User: How can a nanobody grip a site that combines an exposed aromatic ring, polar helix side chains and a strand with backbone hydrogen bonds to offer? The target is a DUF2007 domain-containing protein from Bacteroidota.

Target sequence: MEGWVCVYTSIQLHKVEMIRGILDENGITAIVVNKQDSVYLIGEIELFVSYDDAFNANQIINSNEKSE

Starting nanobody: QVQLQESGGGLVQAGGSLRLSCTTSGFSFNPYIMSWFRQAPGEEREFVGAIGPRYGNTDYADSVEGRFTISRDNAKNTFYLQMNSLKTEDTAVYYCARANYRRVVLYNEEFYDVWGQGTQVTVSS

A model of the two together, with the target as the first chain:
């Protein structure tokens, strides 16, 4: 998708939805793409934002997941 | 065809300042997130700081925040690392890099697809 980039992945949908909610509260629209539904639960669930939001989204995600 | 080239490295006394430049060719960096990384001998390459494409937002590693400043000059297709109050711990090869536009993870070198050759910065005590 032109102009959209992935900023977060997880195998657990509830984690992706939590991050999407945090981004939404900060004015960033994010789209969940669940690739696990297509083949034997293989793959990750991906979270996309517009390219212009990728920098800010990364900062927000990092501040919430500093234990990685 | 697509290249990054760092310049401005050298030997400097602790407490001193140095300004690194990164010039692009084969692409305009304007739409990309651009970052500086560094690698001291025997260590992993580590994130130094990043600058966003449109609004000039910056983020820095804790070890350099307050001392280093990233800026960009879109007309010259160049971005800069201003290093002030240098410490011997800042001695490293400094690399500029372009973030992957398919997946962006600012702090992880794995998600950068174009790298410069590096420029040596040596801070003497």
């Amino acid at each position: 998708m032109e102009g959209w980039v992935c900023v977060y992945t997880s195998i657990q949908l509830h984690k992706v939805e939590m991050i999407r909610g945090i981004l939404d509260e900060n004015g960033i629209t994010a789209i969940v793409v669940n690739k696990q539904d297509s083949v034997y639960l293989i793959g990750e669930i991906e979270l996309f934002v517009s390219y212009d939001d990728a920098f800010n989204a990364n900062q927000i995600i990092n501040s919430n997941e500093k234990s990685e | 065809q697509v290249q990054l080239q760092e310049s401005g490295g050298g030997l400097v006394q602790a407490g001193g300042s140095l300004r690194l430049s990164c010039t692009t060719s084969g692409f305009s960096f304007n739409p990309y997130i651009m970052s500086w990384f560094r690698q001291a001998p025997g260590e992993e390459r580590e994130f130094v700081g990043a600058i966003g494409p449109r609004y000039g937002n910056t983020d820095y590693a804790d070890s350099v925040e307050g001392r280093f400043t990233i800026s960009r000059d879109n007309a010259k297709n160049t971005f800069y690392l201003q290093m002030n109050s240098l410490k011997t711990e800042d001695t490293a090869v400094y690399y500029c890099a372009r973030a992957n536009y398919r997946r962006v993870v600012l702090y992880n070198e794995e998600f950068y697809d174009v790298w410069g050759q590096g420029t040596q910065v040596t801070v003497s005590s």

Advisor: It has to cover nonpolar surface while giving buried polar groups a partner. Here CDR1 and CDR2 gather around the target's helical Tyr51 and Phe55, while CDR3 pairs with the strand at Cys6 and reaches the helix at Asn58. All structures and binding effects here are computed, not measured. Numbering runs sequentially along each chain, without an antibody scheme, and each candidate is compared with the incumbent, the best design so far.

User: What does tyrosine in place of Val104 do?

Advisor: It is predicted to impair binding severely. In CDR3, Val104 rests against the target's Val5 and Ala54, and its backbone hydrogen-bonds to Cys6 and Asn58. With tyrosine, no reliable complex emerges, which suggests that the ring is too large for this space between strand and helix.

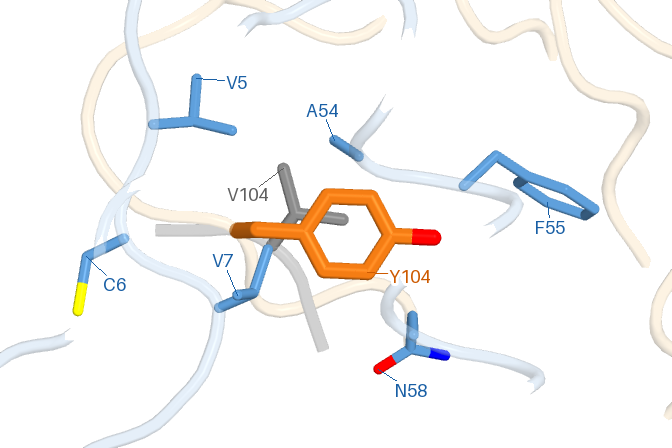
Tyrosine (orange) in place of Val104 (gray), with target residues (blue) including Val5, Cys6, Ala54 and Asn58. In every panel, a dashed line is a polar contact in that particular model; a bond that most other predictions lack is treated as absent in the text.

User: And leucine in place of Asp59, with phenylalanine in place of Val104?

Advisor: This candidate ranks far lower than the start, and its placement is uncertain. Asp59 of CDR2 originally lies against the target's Phe55 and Gln59. Crowding at 104 is again plausible, though the leucine may contribute.

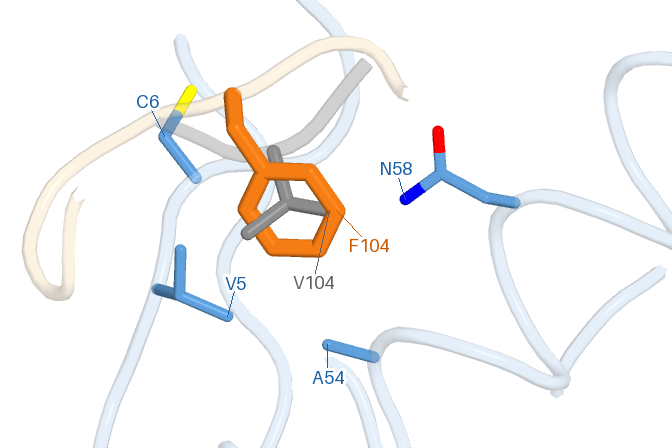
Phenylalanine in place of Val104, near target Val5, Cys6, Ala54 and Asn58.

User: What about valine in place of Ala50 and tyrosine in place of Asn57?

Advisor: Predicted binding is greatly reduced. Both original CDR2 residues touch the target's Phe55, and Asn57 also hydrogen-bonds to its Asn56. The candidate has no dependable binding geometry. Either larger side chain might crowd the ring, but their effects cannot be separated.

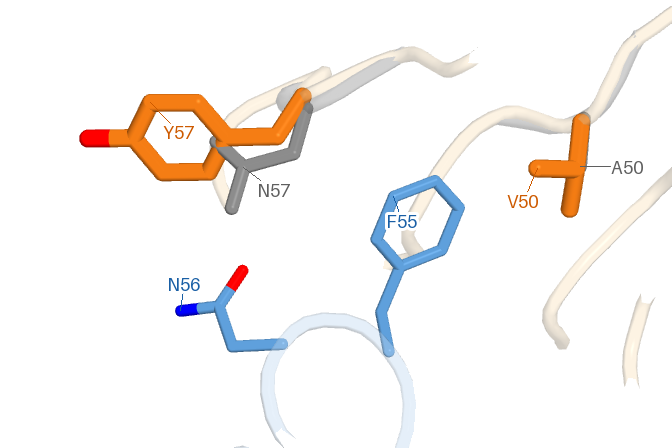
Valine in place of Ala50 and tyrosine in place of Asn57, laid onto the earlier pose beside target Phe55 and Asn56.

User: How does tryptophan in place of Val104 fare?

Advisor: It scores far below the start, which remains the incumbent. No convincing arrangement replaces valine's fit against the target's Val5 and Ala54. As with the other rings, excess bulk probably keeps the backbone from its hydrogen-bond partners.

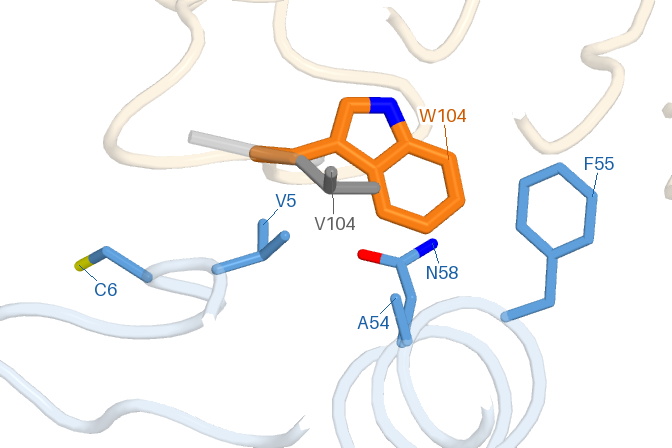
Tryptophan in place of Val104, with target Val5, Cys6, Ala54, Phe55 and Asn58.

User: What happens with isoleucine in place of Leu106?

Advisor: This mutation is predicted to improve binding and is carried forward. Both isomers sit against the target's Phe55 and Asn58 and make a backbone hydrogen bond to Asn58. The difference appears next door in CDR3, where Tyr107 now also touches Asn58. Branching closer to the backbone may settle the loop against the helix.

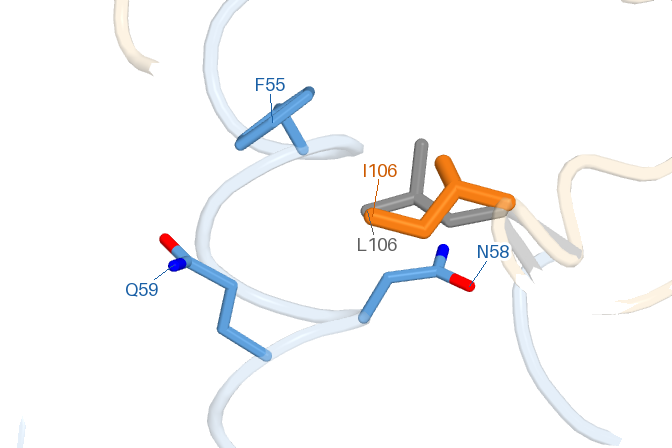
Isoleucine in place of Leu106, beside target Phe55, Asn58 and Gln59.

User: And valine in place of Ile33, with leucine in place of Ile106?

Advisor: The pair ranks far lower, with no trustworthy pose. Ile33 of CDR1 normally contacts the target's Phe55 and hydrogen-bonds through its backbone to Tyr51. Restoring leucine leaves Val33 as the only difference from the start, which does dock, so the shorter side chain probably covers Phe55 too poorly.

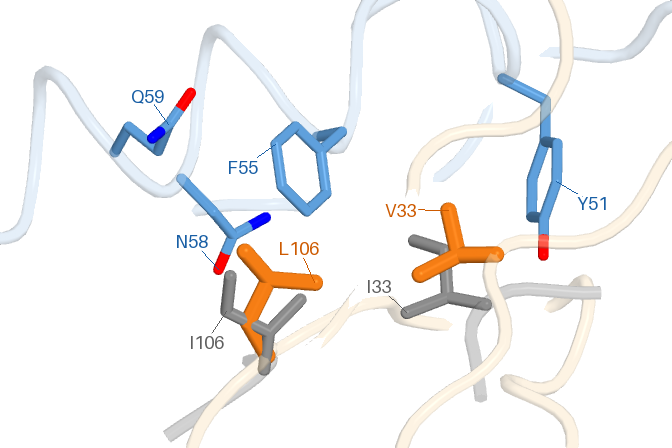
Valine in place of Ile33 and leucine in place of Ile106, with target Tyr51, Phe55, Asn58 and Gln59.

User: What does proline in place of Tyr101 do?

Advisor: The candidate is predicted to bind more tightly and becomes the incumbent. The CDR3 tyrosine leans on the target's Tyr51, whereas proline only grazes Tyr51 and Val5. However, the binder's Arg102 regains a backbone hydrogen bond with target Cys6 that is also seen in the start. Proline restricts backbone rotation and may hold the loop in a shape suited to strand pairing.

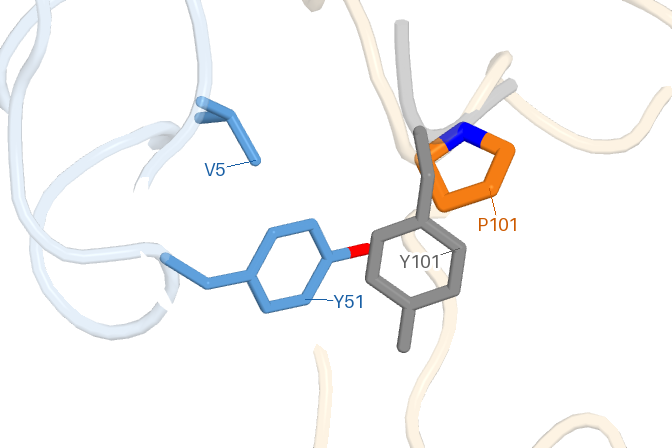
Proline in place of Tyr101, near target Val5 and Tyr51.

User: How about serine in place of Tyr55 and arginine in place of Val105?

Advisor: Predicted binding is improved, and both mutations are kept. Position 55 in CDR2 has no lasting target contact either way. In CDR3, Val105 only brushes the target's Val7 and Asn58, while arginine settles against Val7, plausibly using the nonpolar stretch of its side chain. The binder's Pro101 gains contact with target Met1, although Arg103 loses its hydrogen bond and packing with target Thr9. The contacts point toward arginine, but neither mutation is tested alone.

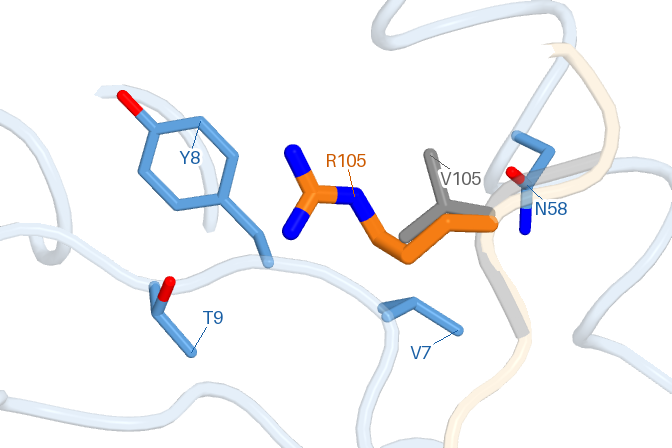
Arginine in place of Val105, with target Val7, Tyr8, Thr9 and Asn58.

User: What follows from leucine in place of Tyr107?

Advisor: It scores far below the incumbent. This CDR3 tyrosine spans the target's Asn58 and Asn62, a helical turn apart, while leucine reaches only Asn62. The binder also loses its packing against Met1 and the hydrogen bond from its Pro31 backbone to Tyr51. A new salt bridge from Arg105 to target Glu65 does not compensate. The broad ring may help orient the whole nanobody.

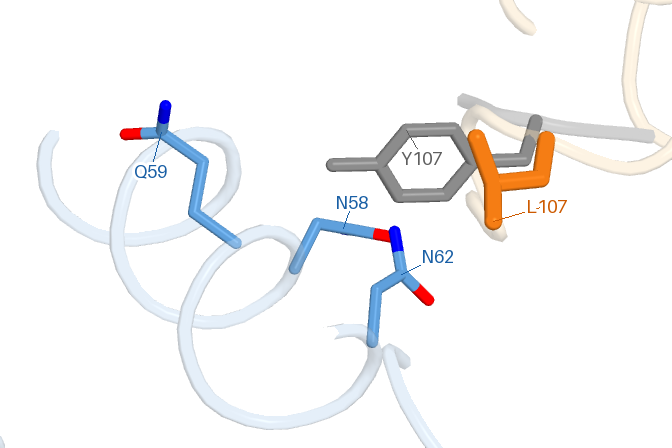
Leucine in place of Tyr107, beside target Asn58, Gln59 and Asn62.

User: And threonine in place of Ser28, with tyrosine in place of Pro101?

Advisor: This candidate is predicted to bind much more weakly. Neither residue at 28 in CDR1 holds a contact with the target. Tyr101 returns to target Tyr51, giving up proline's contact with Met1, and the binder's Tyr32 loses Met1 too. That agrees with the earlier preference for proline, although threonine could play a part.

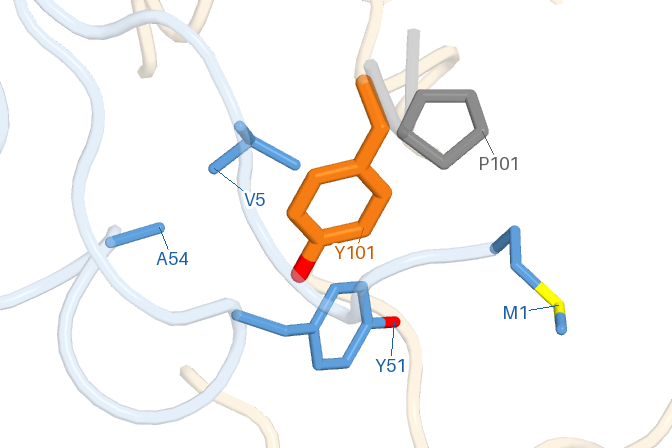
Tyrosine in place of Pro101, with target Met1, Val5, Tyr51 and Ala54.

User: What about leucine in place of Ile33 and glutamate in place of Tyr107?

Advisor: Together they are predicted to impair binding greatly. In the incumbent, Ile33 meets the target's Phe55, and Tyr107 covers its Asn58 and Asn62. The candidate cannot be placed reliably, so its contacts are unknown. Altered branching at 33, a charge replacing the ring at 107, or both could be responsible.

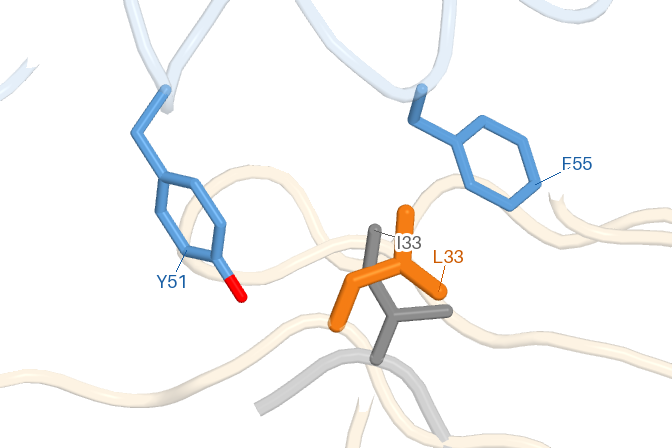
Leucine in place of Ile33, near target Tyr51 and Phe55.

User: How does glutamine in place of Val104 compare?

Advisor: It ranks far lower. Glutamine keeps the backbone hydrogen bonds to the target's Cys6 and Asn58 and still touches Val5, but loses Ala54. Elsewhere, binder Ile33 picks up Ala54 and Arg105 pairs with Glu65, while binder Pro31, Tyr32 and Asp59 lose their respective links to Tyr51, Met1 and Gln59. Backbone bonding alone seems insufficient here without a compact, nonpolar side chain.

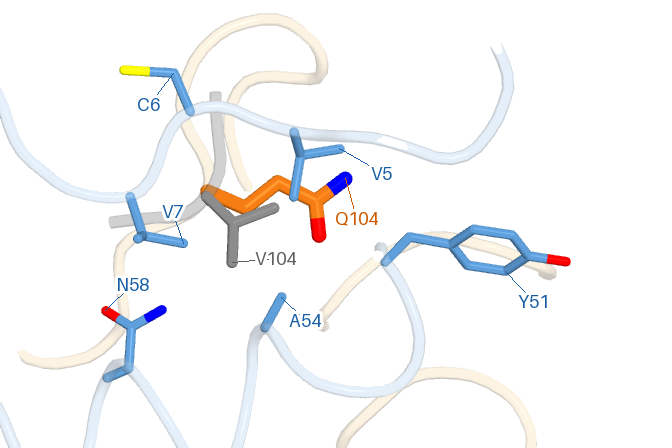
Glutamine in place of Val104, with target residues including Val5, Cys6, Ala54 and Asn58.

User: And isoleucine in place of Pro31, with phenylalanine in place of Tyr32?

Advisor: Predicted binding is essentially unchanged, so the incumbent stays. Position 31 in CDR1 bonds to the target's Tyr51 through its backbone, which isoleucine can also do. Phe32 only skims Tyr51, and binder positions 32 and 101 both lose target Met1, suggesting that this contact is dispensable.

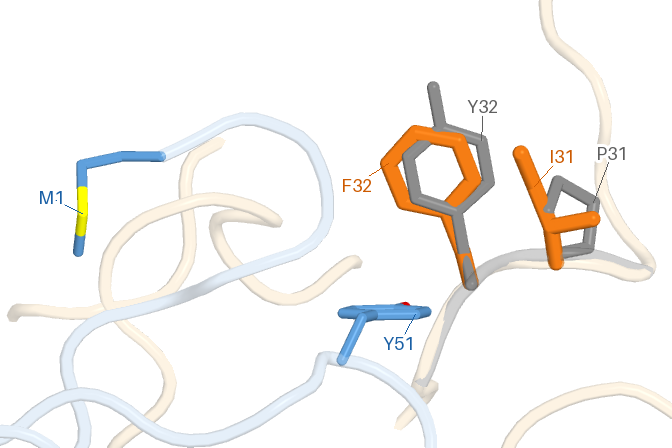
Isoleucine in place of Pro31 and phenylalanine in place of Tyr32, near target Met1 and Tyr51.

User: What does tryptophan in place of Arg102 do?

Advisor: It scores about level with the incumbent and is not kept. Either residue pairs backbone to backbone with the target's Cys6. That bond needs no particular side chain, which may explain why this CDR3 position tolerates such different chemistry.

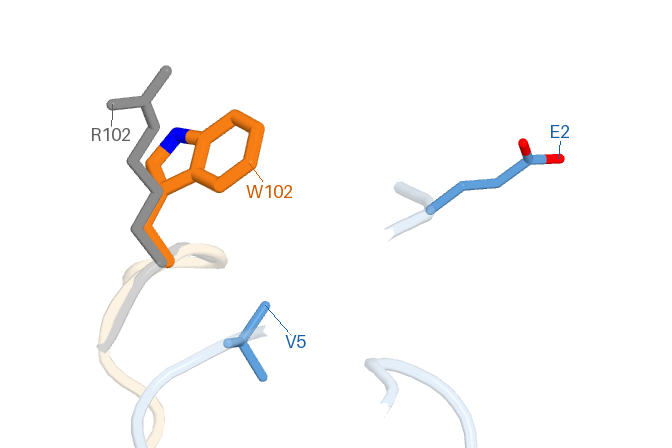
Tryptophan in place of Arg102, with target Glu2 and Val5.

User: How about asparagine in place of Arg54 and glycine in place of Asp59?

Advisor: Predicted binding is reduced. In CDR2, Arg54 forms a salt bridge with the target's Asp52, whereas asparagine finds no steady partner. Glycine hardly reaches the target's Phe55 and Gln59, where Asp59 rests. Binder Tyr107 gains contact with Gln59, but Tyr32 and Pro101 lose Met1. Lost charge pairing and thinner packing could each contribute.

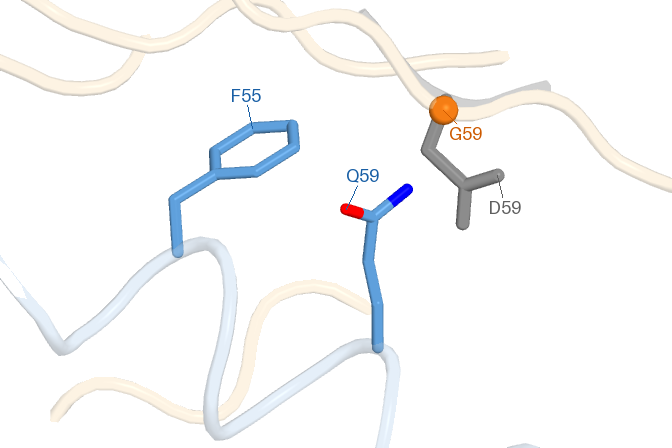
Glycine in place of Asp59, beside target Phe55 and Gln59.

User: And tryptophan in place of Ile106?

Advisor: The candidate ranks far lower, with no well-defined complex. Isoleucine fits against the target's Phe55 and Asn58 while its backbone bonds to Asn58. An indole ring probably needs more room than this spot, which accommodates leucine or isoleucine, can offer.

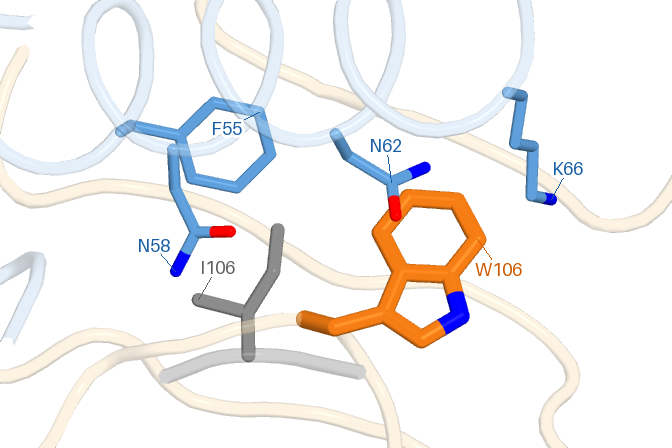
Tryptophan in place of Ile106, with target Phe55, Asn58, Asn62 and Lys66.

User: Which design comes out best overall?

Advisor: It is the one with serine in place of Tyr55, proline in place of Tyr101, arginine in place of Val105 and isoleucine in place of Leu106. It ranks far higher than the start, and its interface is predicted with confidence.

Final sequence: QVQLQESGGGLVQAGGSLRLSCTTSGFSFNPYIMSWFRQAPGEEREFVGAIGPRSGNTDYADSVEGRFTISRDNAKNTFYLQMNSLKTEDTAVYYCARANPRRVRIYNEEFYDVWGQGTQVTVSS

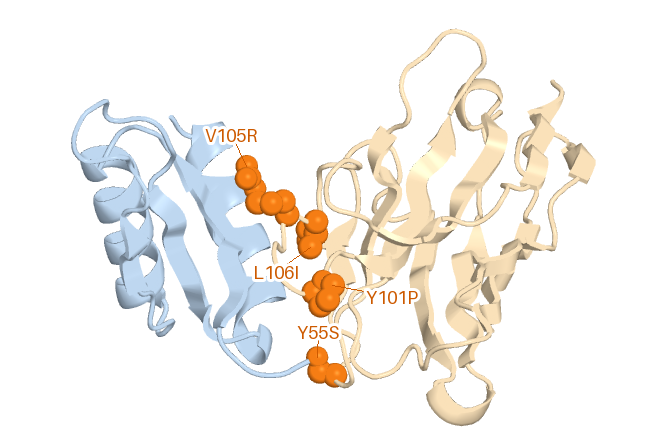
The final complex, with the target pale blue, the binder pale orange and side chains that differ from the start as orange spheres.

User: What does this target want from a binder?

Advisor: The predictions favor a CDR3 whose backbone bonds to the target's Cys6 and Asn58, supported by closely fitting side chains: compact, nonpolar valine at 104, isoleucine at 106 and a broad tyrosine ring at 107. Proline is preferred at 101, perhaps for loop shape. Arginine at 105 reaches target Val7, though its benefit is seen only together with serine at 55.

Around the target's Phe55, they favor keeping the binder's Ile33, small Ala50, Asn57 and Asp59, with a positive charge at 54 facing target Asp52, although this evidence comes from paired mutations. Binder positions 31 and 102, which bond through the backbone, appear more permissive, and 32 accepts phenylalanine. The changes to avoid, by these predictions, are aromatic rings or glutamine at 104, tryptophan at 106, loss of the ring at 107, and crowding or thinning the side chains that surround the target's Phe55.